# A nanobody against YlxQ, side chain by side chain

The starting design was a 113-residue nanobody set against a strand and a helix of YlxQ, a putative ribosomal protein from Bacillota. Nothing here comes from a binding experiment: every structure and outcome was computed.

Target sequence: MIGLAIKAGAAATGTAGCITKIKNNRIMLVFMADDCSKNTREKILSAVKNKNIEISEMFSKEQLGSIIGKEEISVIGISDKNFAKGISDKITEEN

Starting nanobody: DVQLQASGGGSVQAGGSLRLSCVASQNIRLFLLVGWYRQVPGSQRERVALIVIQIIRYAGSVEGRFTISRDNAKNSIYLQMNNLKPEDSAVYYCRARGRRDYWGQGTQVTVSS

Computed backbone of the complex, before any changes:
Amino acid sequence: MIGLAIKAGAAATGTAGCITKIKNNRIMLVFMADDCSKNTREKILSAVKNKNIEISEMFSKEQLGSIIGKEEISVIGISDKNFAKGISDKITEEN
Amino acid sequence: DVQLQASGGGSVQAGGSLRLSCVASQNIRLFLLVGWYRQVPGSQRERVALIVIQIIRYAGSVEGRFTISRDNAKNSIYLQMNNLKPEDSAVYYCRARGRRDYWGQGTQVTVSS
Repeated sequence: MIGLAIKAGAAATGTAGCITKIKNNRIMLVFMADDCSKNTREKILSAVKNKNIEISEMFSKEQLGSIIGKEEISVIGISDKNFAKGISDKITEEN
Repeated sequence: DVQLQASGGGSVQAGGSLRLSCVASQNIRLFLLVGWYRQVPGSQRERVALIVIQIIRYAGSVEGRFTISRDNAKNSIYLQMNNLKPEDSAVYYCRARGRRDYWGQGTQVTVSS
């Protein structure tokens, strides 16, 4: 689902890009790598403060990177509610 | 490590209400899946109510009677159980899952006819 969201333009990758969209209320869900830097973590947590945005530390930088065809990446944001629902459905099926 | 402490169980007559609480030792906002499961001895643990990426889902047998909620400020997950039936009797477990999977210790709910 995340890879499809990127191909459809329904995702932001990277810390700065995600923060911009978070501030514009364009992000529904953030995947923040559990091994990202403290600075990245602080920036993301600050940006989502007082916003109704879910944050996940479910993946490492390497795992997130492989989804977008890179070695690693710290942050991926999902900007489309249908893709966010699709991810929720997938998680529910596996649990 | 995250610890989940479940409470609020007890004995009630059919038609009664109970509210379960589950307090986490860490910020529950960071878990994509939180919810309640229940287990009757000799059976598999079953899903009761889940919140997955802000989407709430209920087992068909409890929909309309149970309400799950989350209070991120109190690191707590709740299950309001109304119009309880004897078949709702079980041990109820709260769960929080992110990269790792955490379960509460369980709280017994007993509904008599």

Residues are numbered sequentially along each chain, without an antibody numbering scheme. The nanobody's CDR1 lay along the target strand running from E54 to S56, while CDR2 rested on the helix carrying K85, S88, D89 and T92. CDR3 reached the target's D34 and its C-terminal N95. From the framework, R47 hydrogen-bonded to the backbone of target T92, and R70 formed a salt bridge with target E54.

A script chose the substitutions, all in the nanobody. Each mutant was built on and compared with the baseline, meaning the best design up to that point.

## CDR1 and CDR2 at the strand and helix

The first mutant was L30A/V52L. The binder's L30 had rested against target I55, while V52 touched target S88 and I91 and hydrogen-bonded to S88 through its backbone. The pair was predicted to bind far worse, and no reliable pose emerged. Alanine may have removed useful nonpolar surface, or leucine may have crowded the helix, but the two effects could not be separated.

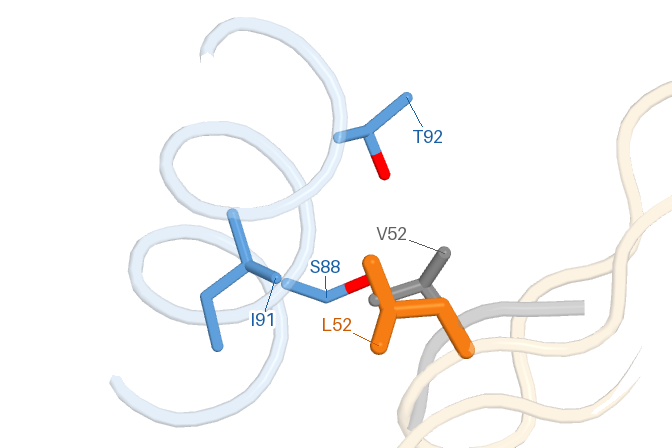
V52L near target S88, I91 and T92, with the old side chain in gray, the new one in orange and target residues in blue. Throughout, dashed lines are the polar contacts of just the one model drawn; the text counts only contacts that most of the models share.

R29V replaced a CDR1 arginine that hydrogen-bonded to the backbone of target V48, K51 and I53. This mutant was far superior by the score and became the baseline. The valine lay against target I55, and the two backbones formed a hydrogen bond. Nearby, the binder's L30 picked up target E57, and L32 and R70 settled against target E54. Valine favors extended backbones, so it probably helped the loop line up with the target strand more closely than the long, flexible arginine had allowed.

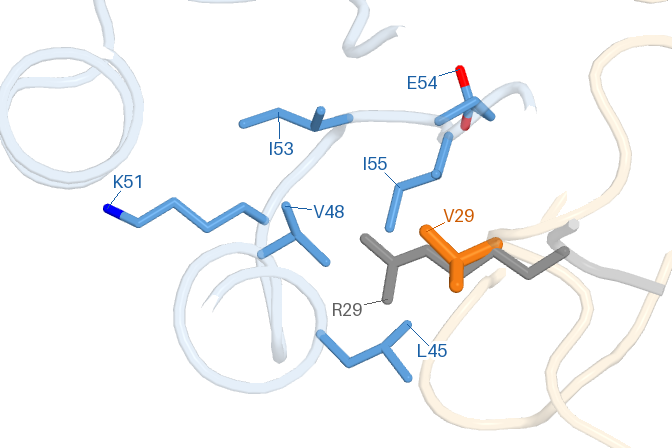
R29V beside target L45, V48, K51, I53, E54 and I55.

In CDR2, I53T changed an isoleucine that sat against target L29, I87 and S88. Predicted binding was far worse, and the complex could not be placed with confidence. Threonine keeps the branched shape but is smaller and carries a hydroxyl, which was probably a poor match for this largely nonpolar patch.

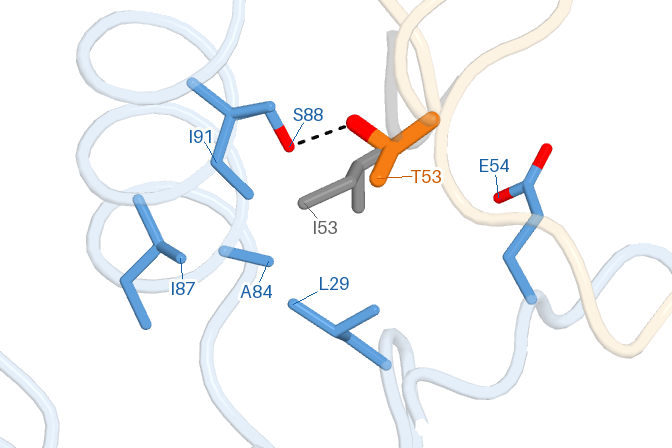
I53T among target L29, E54, A84, I87, S88 and I91.

Next came L30F, at the leucine touching target I55 and E57. The mutant was predicted to bind better and was carried forward. Phenylalanine kept those neighbors and also reached R41 and L45 on a target helix. The larger ring seemed to span the space between strand and helix, covering nonpolar surface that leucine had left open.

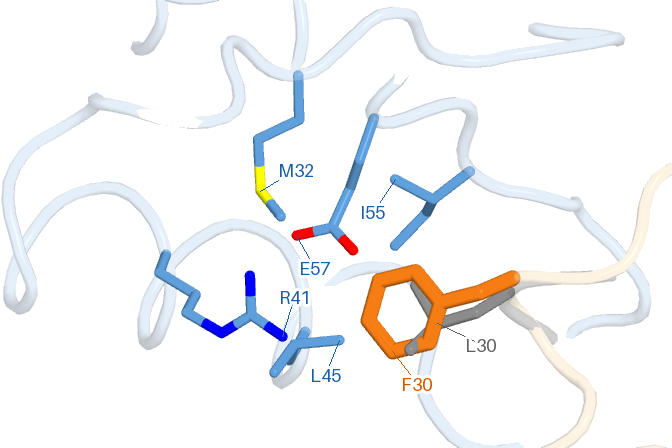
L30F with target M32, R41, L45, I55 and E57.

I55Y put an aromatic ring in place of the binder's I55, which leaned on target K85 and S88. By the score, it was far inferior. Tyrosine touched the same residues, but the interface shifted elsewhere. The binder's F30 gained a backbone hydrogen bond with target E57, L32 met target M58, and Y37 bonded to the backbone of target N95. Meanwhile V29 lost both its backbone bond and its packing with target I55, and L32 left target L29. The bulky ring may have tilted the nanobody enough to disturb the strand pairing.

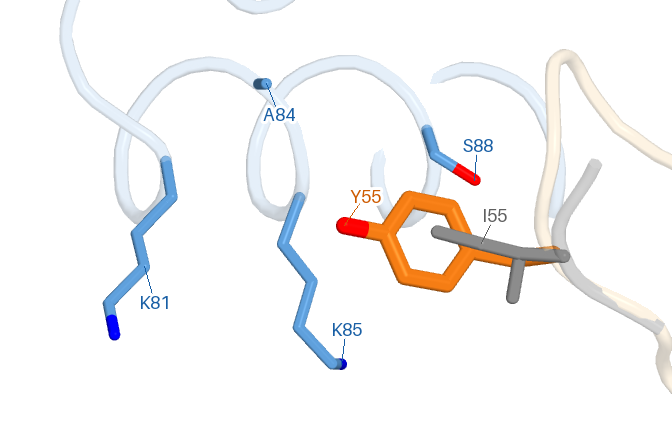
I55Y near target K81, A84, K85 and S88, with the old binder overlaid on the new pose.

F31M altered a CDR1 phenylalanine that only grazed target E54. This mutant was predicted to bind far worse. Methionine was just as marginal a contact, so the direct interactions did not explain the drop. Elsewhere, the binder's I53 gained target I91, but L32 lost target L29, Q54 lost its hydrogen bond to the backbone of target N52, and N72 lost its bond to target E54. The ring may have been supporting the loops from within the nanobody.

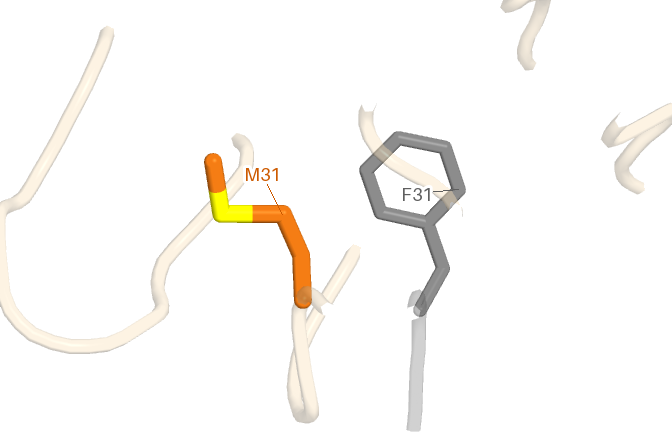
F31M, with no target residue close enough to be drawn.

## Around target D89, D34 and N95

The binder's R57 formed a salt bridge with target D89, hydrogen-bonded to S88 and T92, and lay against T92, although it also sat near the like charge of target K85. The R57T mutant was inferior by the score. Threonine kept only the packing on T92, and the binder's L32 lost touch with target I91. Any relief from repulsion by K85 apparently failed to make up for the lost polar interactions.

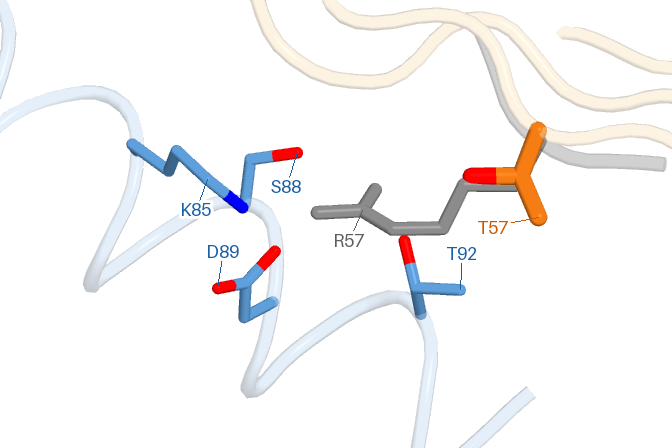
R57T facing target K85, S88, D89 and T92.

In CDR3, R99Y replaced an arginine that made only glancing contact with target D34 and E57. The result was far inferior by the score, with no dependable pose. Such light contacts offered little explanation, though a positive charge near these acidic residues may have helped even from a distance.

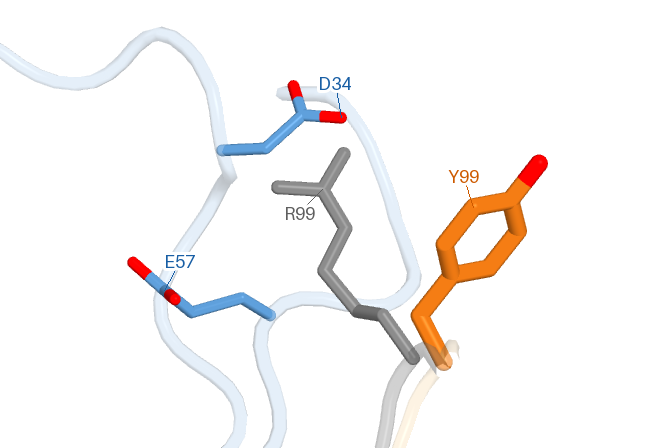
R99Y near target D34 and E57, with the mutant overlaid on the baseline's pose.

R57Q offered a longer neutral side chain in place of the arginine that engaged target S88, D89 and T92. It was predicted to bind worse. Glutamine found no lasting partner, while the binder's L33 lost its packing on target N95 and R97 lost its hydrogen bond to that residue. Together with the threonine result, this suggested that the site needed arginine's reach and its charge opposite D89.

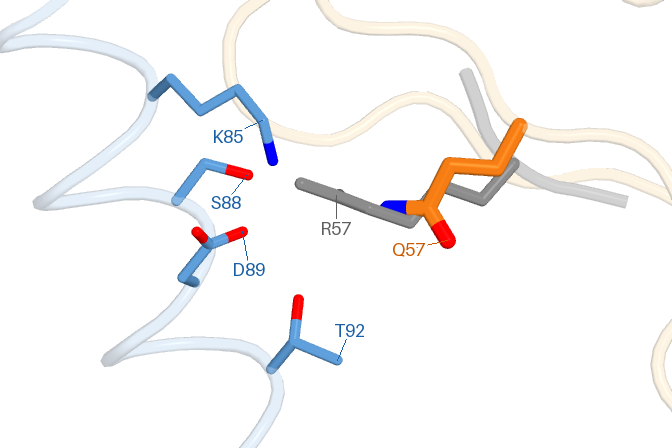
R57Q facing target K85, S88, D89 and T92.

L33P changed the CDR1 leucine that nestled against target I91 and N95. The prediction was for far worse binding, and no convincing pose was found. Proline has less reach than leucine, restricts the backbone and lacks an amide hydrogen, so it may have distorted the loop as well as removing the packing.

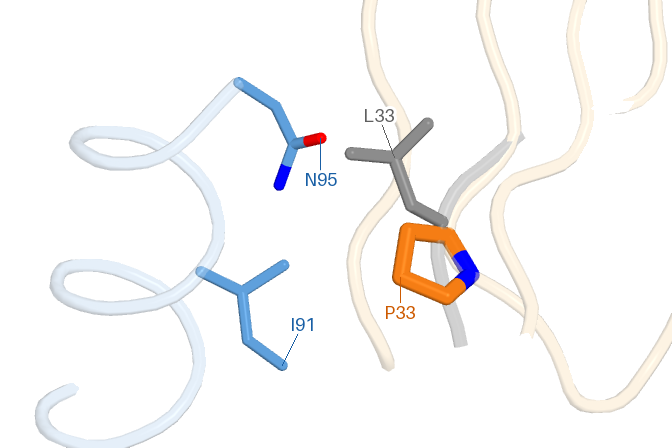
L33P near target I91 and N95, with the mutant overlaid on the baseline's pose.

## The patch at target L29 and the loops on either side

I53P/R99K combined substitutions in CDR2 and CDR3. The binder's I53 had contacted target L29, I87 and S88, and R99 had brushed target D34 and E57. The double mutant was superior by the score and became the baseline.

Proline stayed against target L29, and the backbone hydrogen bond to S88 passed from the binder's V52 to P53. The neighboring Q54 gave up its bonds to the backbone of target M28 and N52 and came to rest on K85. Lysine, for its part, formed a salt bridge with target D34 and lay along E57. A stiffer CDR2 turn and a better placed charge were both plausible contributors, but neither substitution was tested alone.

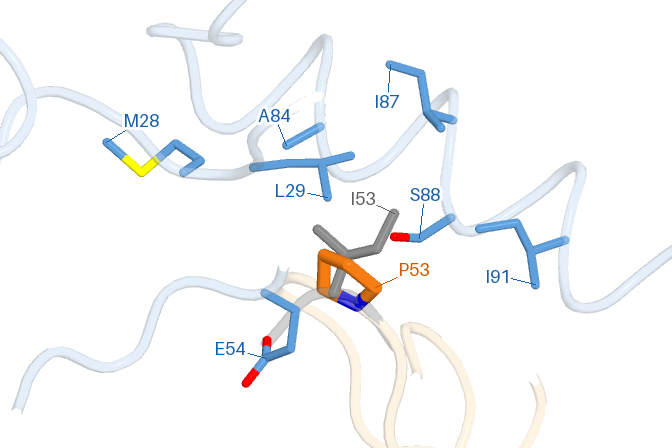
I53P among target M28, L29, E54, A84, I87, S88 and I91.

V29R/P53F changed the valine paired with target I55 and the proline that met target L29 and S88. This combination was predicted to bind far worse. Arginine returned to the backbone of target V48, K51 and I53, giving up the pairing with I55, and phenylalanine spread across target M28, L29, E54 and A84. The binder's L32 lost target E54 and I91 while gaining M58, and L33 also lost I91. Arginine had already fared poorly against valine at position 29, so the phenylalanine's own effect remained unclear.

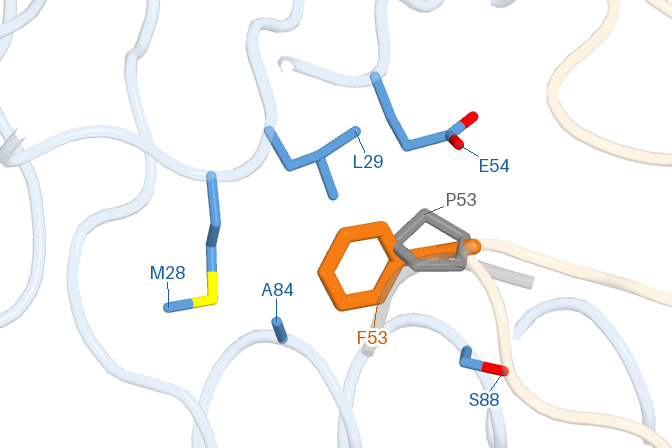
P53F against target M28, L29, E54, A84 and S88.

P53A changed only the proline, with its packing on target L29 and backbone bond to S88. It was far inferior by the score. Alanine hardly reached target M28, L29, E54 or A84, and the binder's V52 and Q54 reverted to their earlier hydrogen bonds, with Q54 leaving target K85. Since isoleucine had worked here and threonine had not, the patch seemed to need more nonpolar bulk than a methyl group, with proline perhaps also shaping the turn.

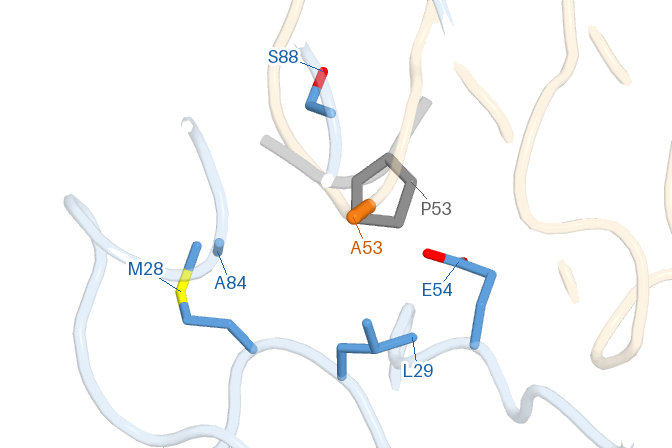
P53A against target M28, L29, E54, A84 and S88.

## CDR1 and CDR3 at the strand and C terminus

In L32K/R97T, the binder's L32 had been tucked among target L29, E54, S56 and I91, while R97 lay against target N95 and hydrogen-bonded to it. Binding was predicted to be far worse, and the pose became uncertain. Placing a charge between the target's leucine and isoleucine was likely costly, and threonine may have been too short to reach N95. Either could have been responsible.

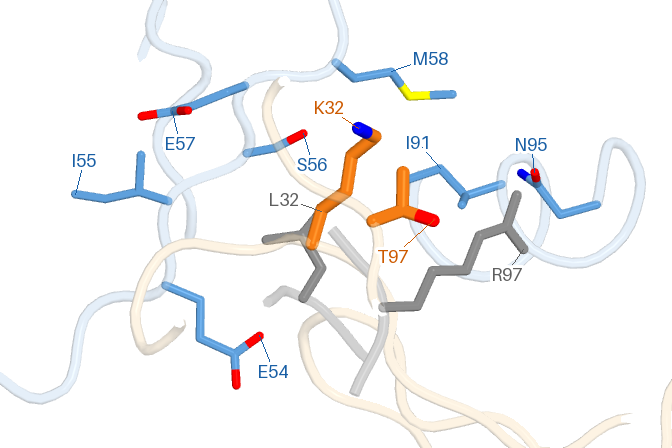
L32K/R97T with target E54, I55, S56, E57, M58, I91 and N95.

V29M lengthened the side chain that sat on target I55 and shared a backbone hydrogen bond with it. The mutant proved far inferior by the score. Methionine kept both interactions and even added target V48, so the contacts alone did not account for the result. Like arginine, however, it is long and flexible, and the compact, branched valine may have held the strand-like shape better than either.

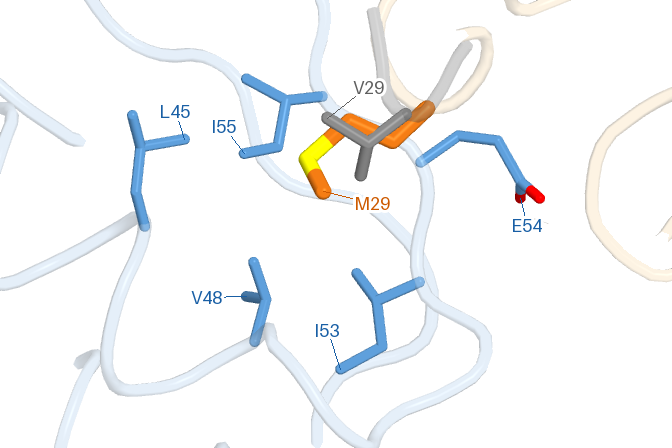
V29M beside target L45, V48, I53, E54 and I55.

R95Y replaced a CDR3 arginine that touched and hydrogen-bonded to target N95. It was predicted to bind worse. Tyrosine made the same kinds of contact, leaving the cause unresolved. One possibility was that the positive charge had suited the target's acidic C-terminal end.

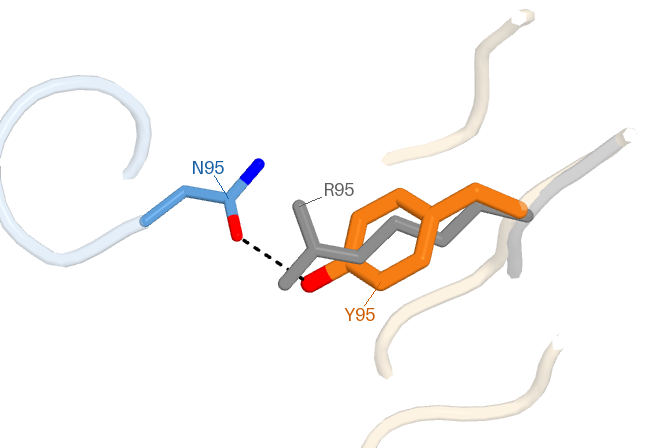
R95Y next to target N95.

F30L/L33Y changed the phenylalanine spanning target R41, L45, I55 and E57, along with the leucine on target I91 and N95. The pair was far inferior by the score and yielded no trustworthy pose. Leucine at position 30 had been weaker but compatible with a docked complex earlier, which raised the suspicion that tyrosine crowded position 33. That substitution was never tested by itself.

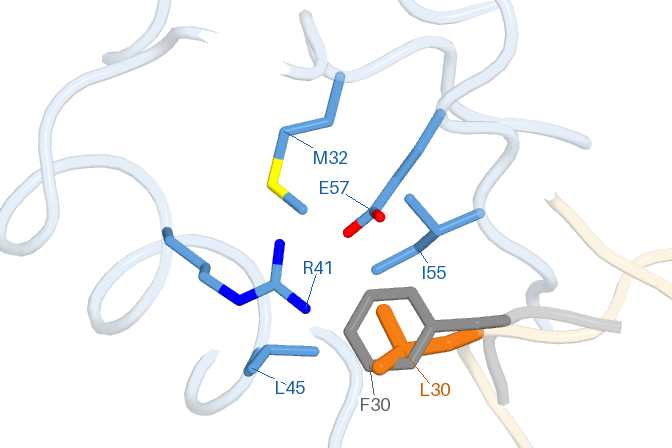
F30L with target M32, R41, L45, I55 and E57.

## What YlxQ wants from a binder

The best design overall was the baseline carrying R29V/L30F/I53P/R99K. It was predicted to bind far better than the start, with a confidently modelled interface.

Final nanobody: DVQLQASGGGSVQAGGSLRLSCVASQNIVFFLLVGWYRQVPGSQRERVALIVPQIIRYAGSVEGRFTISRDNAKNSIYLQMNNLKPEDSAVYYCRARGKRDYWGQGTQVTVSS

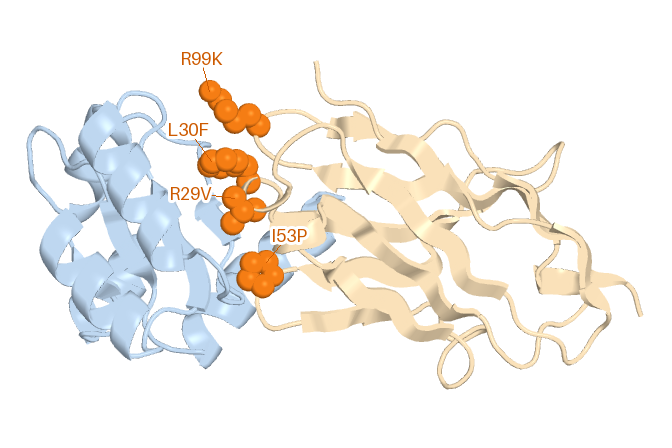
The final complex, with the target in pale blue, the binder in pale orange and side chains that differ from the start as orange spheres.

The predictions favored a nonpolar CDR1 fitted to the target's strand. That meant a compact valine at binder position 29, pairing with target I55, and phenylalanine at 30, reaching target R41 and L45. F31 was worth keeping despite its minimal contact, and the leucines at 32 and 33 covered target I91.

In CDR2, they favored medium-sized nonpolar side chains: valine at 52 and isoleucine at 55 against the target helix, and proline or isoleucine at 53 against target L29. Around this core they favored positive charge, with R57 opposite target D89, K99 opposite D34, and R95 and R97 beside N95. The framework's R47 and R70 stayed engaged with target T92 and E54, though neither was varied.

The substitutions to avoid, by these predictions, were long flexible side chains at binder position 29, methionine at 31, proline at 33, small or polar residues at 53, tyrosine at 55, and neutral replacements for the charges at 57, 95 and 99.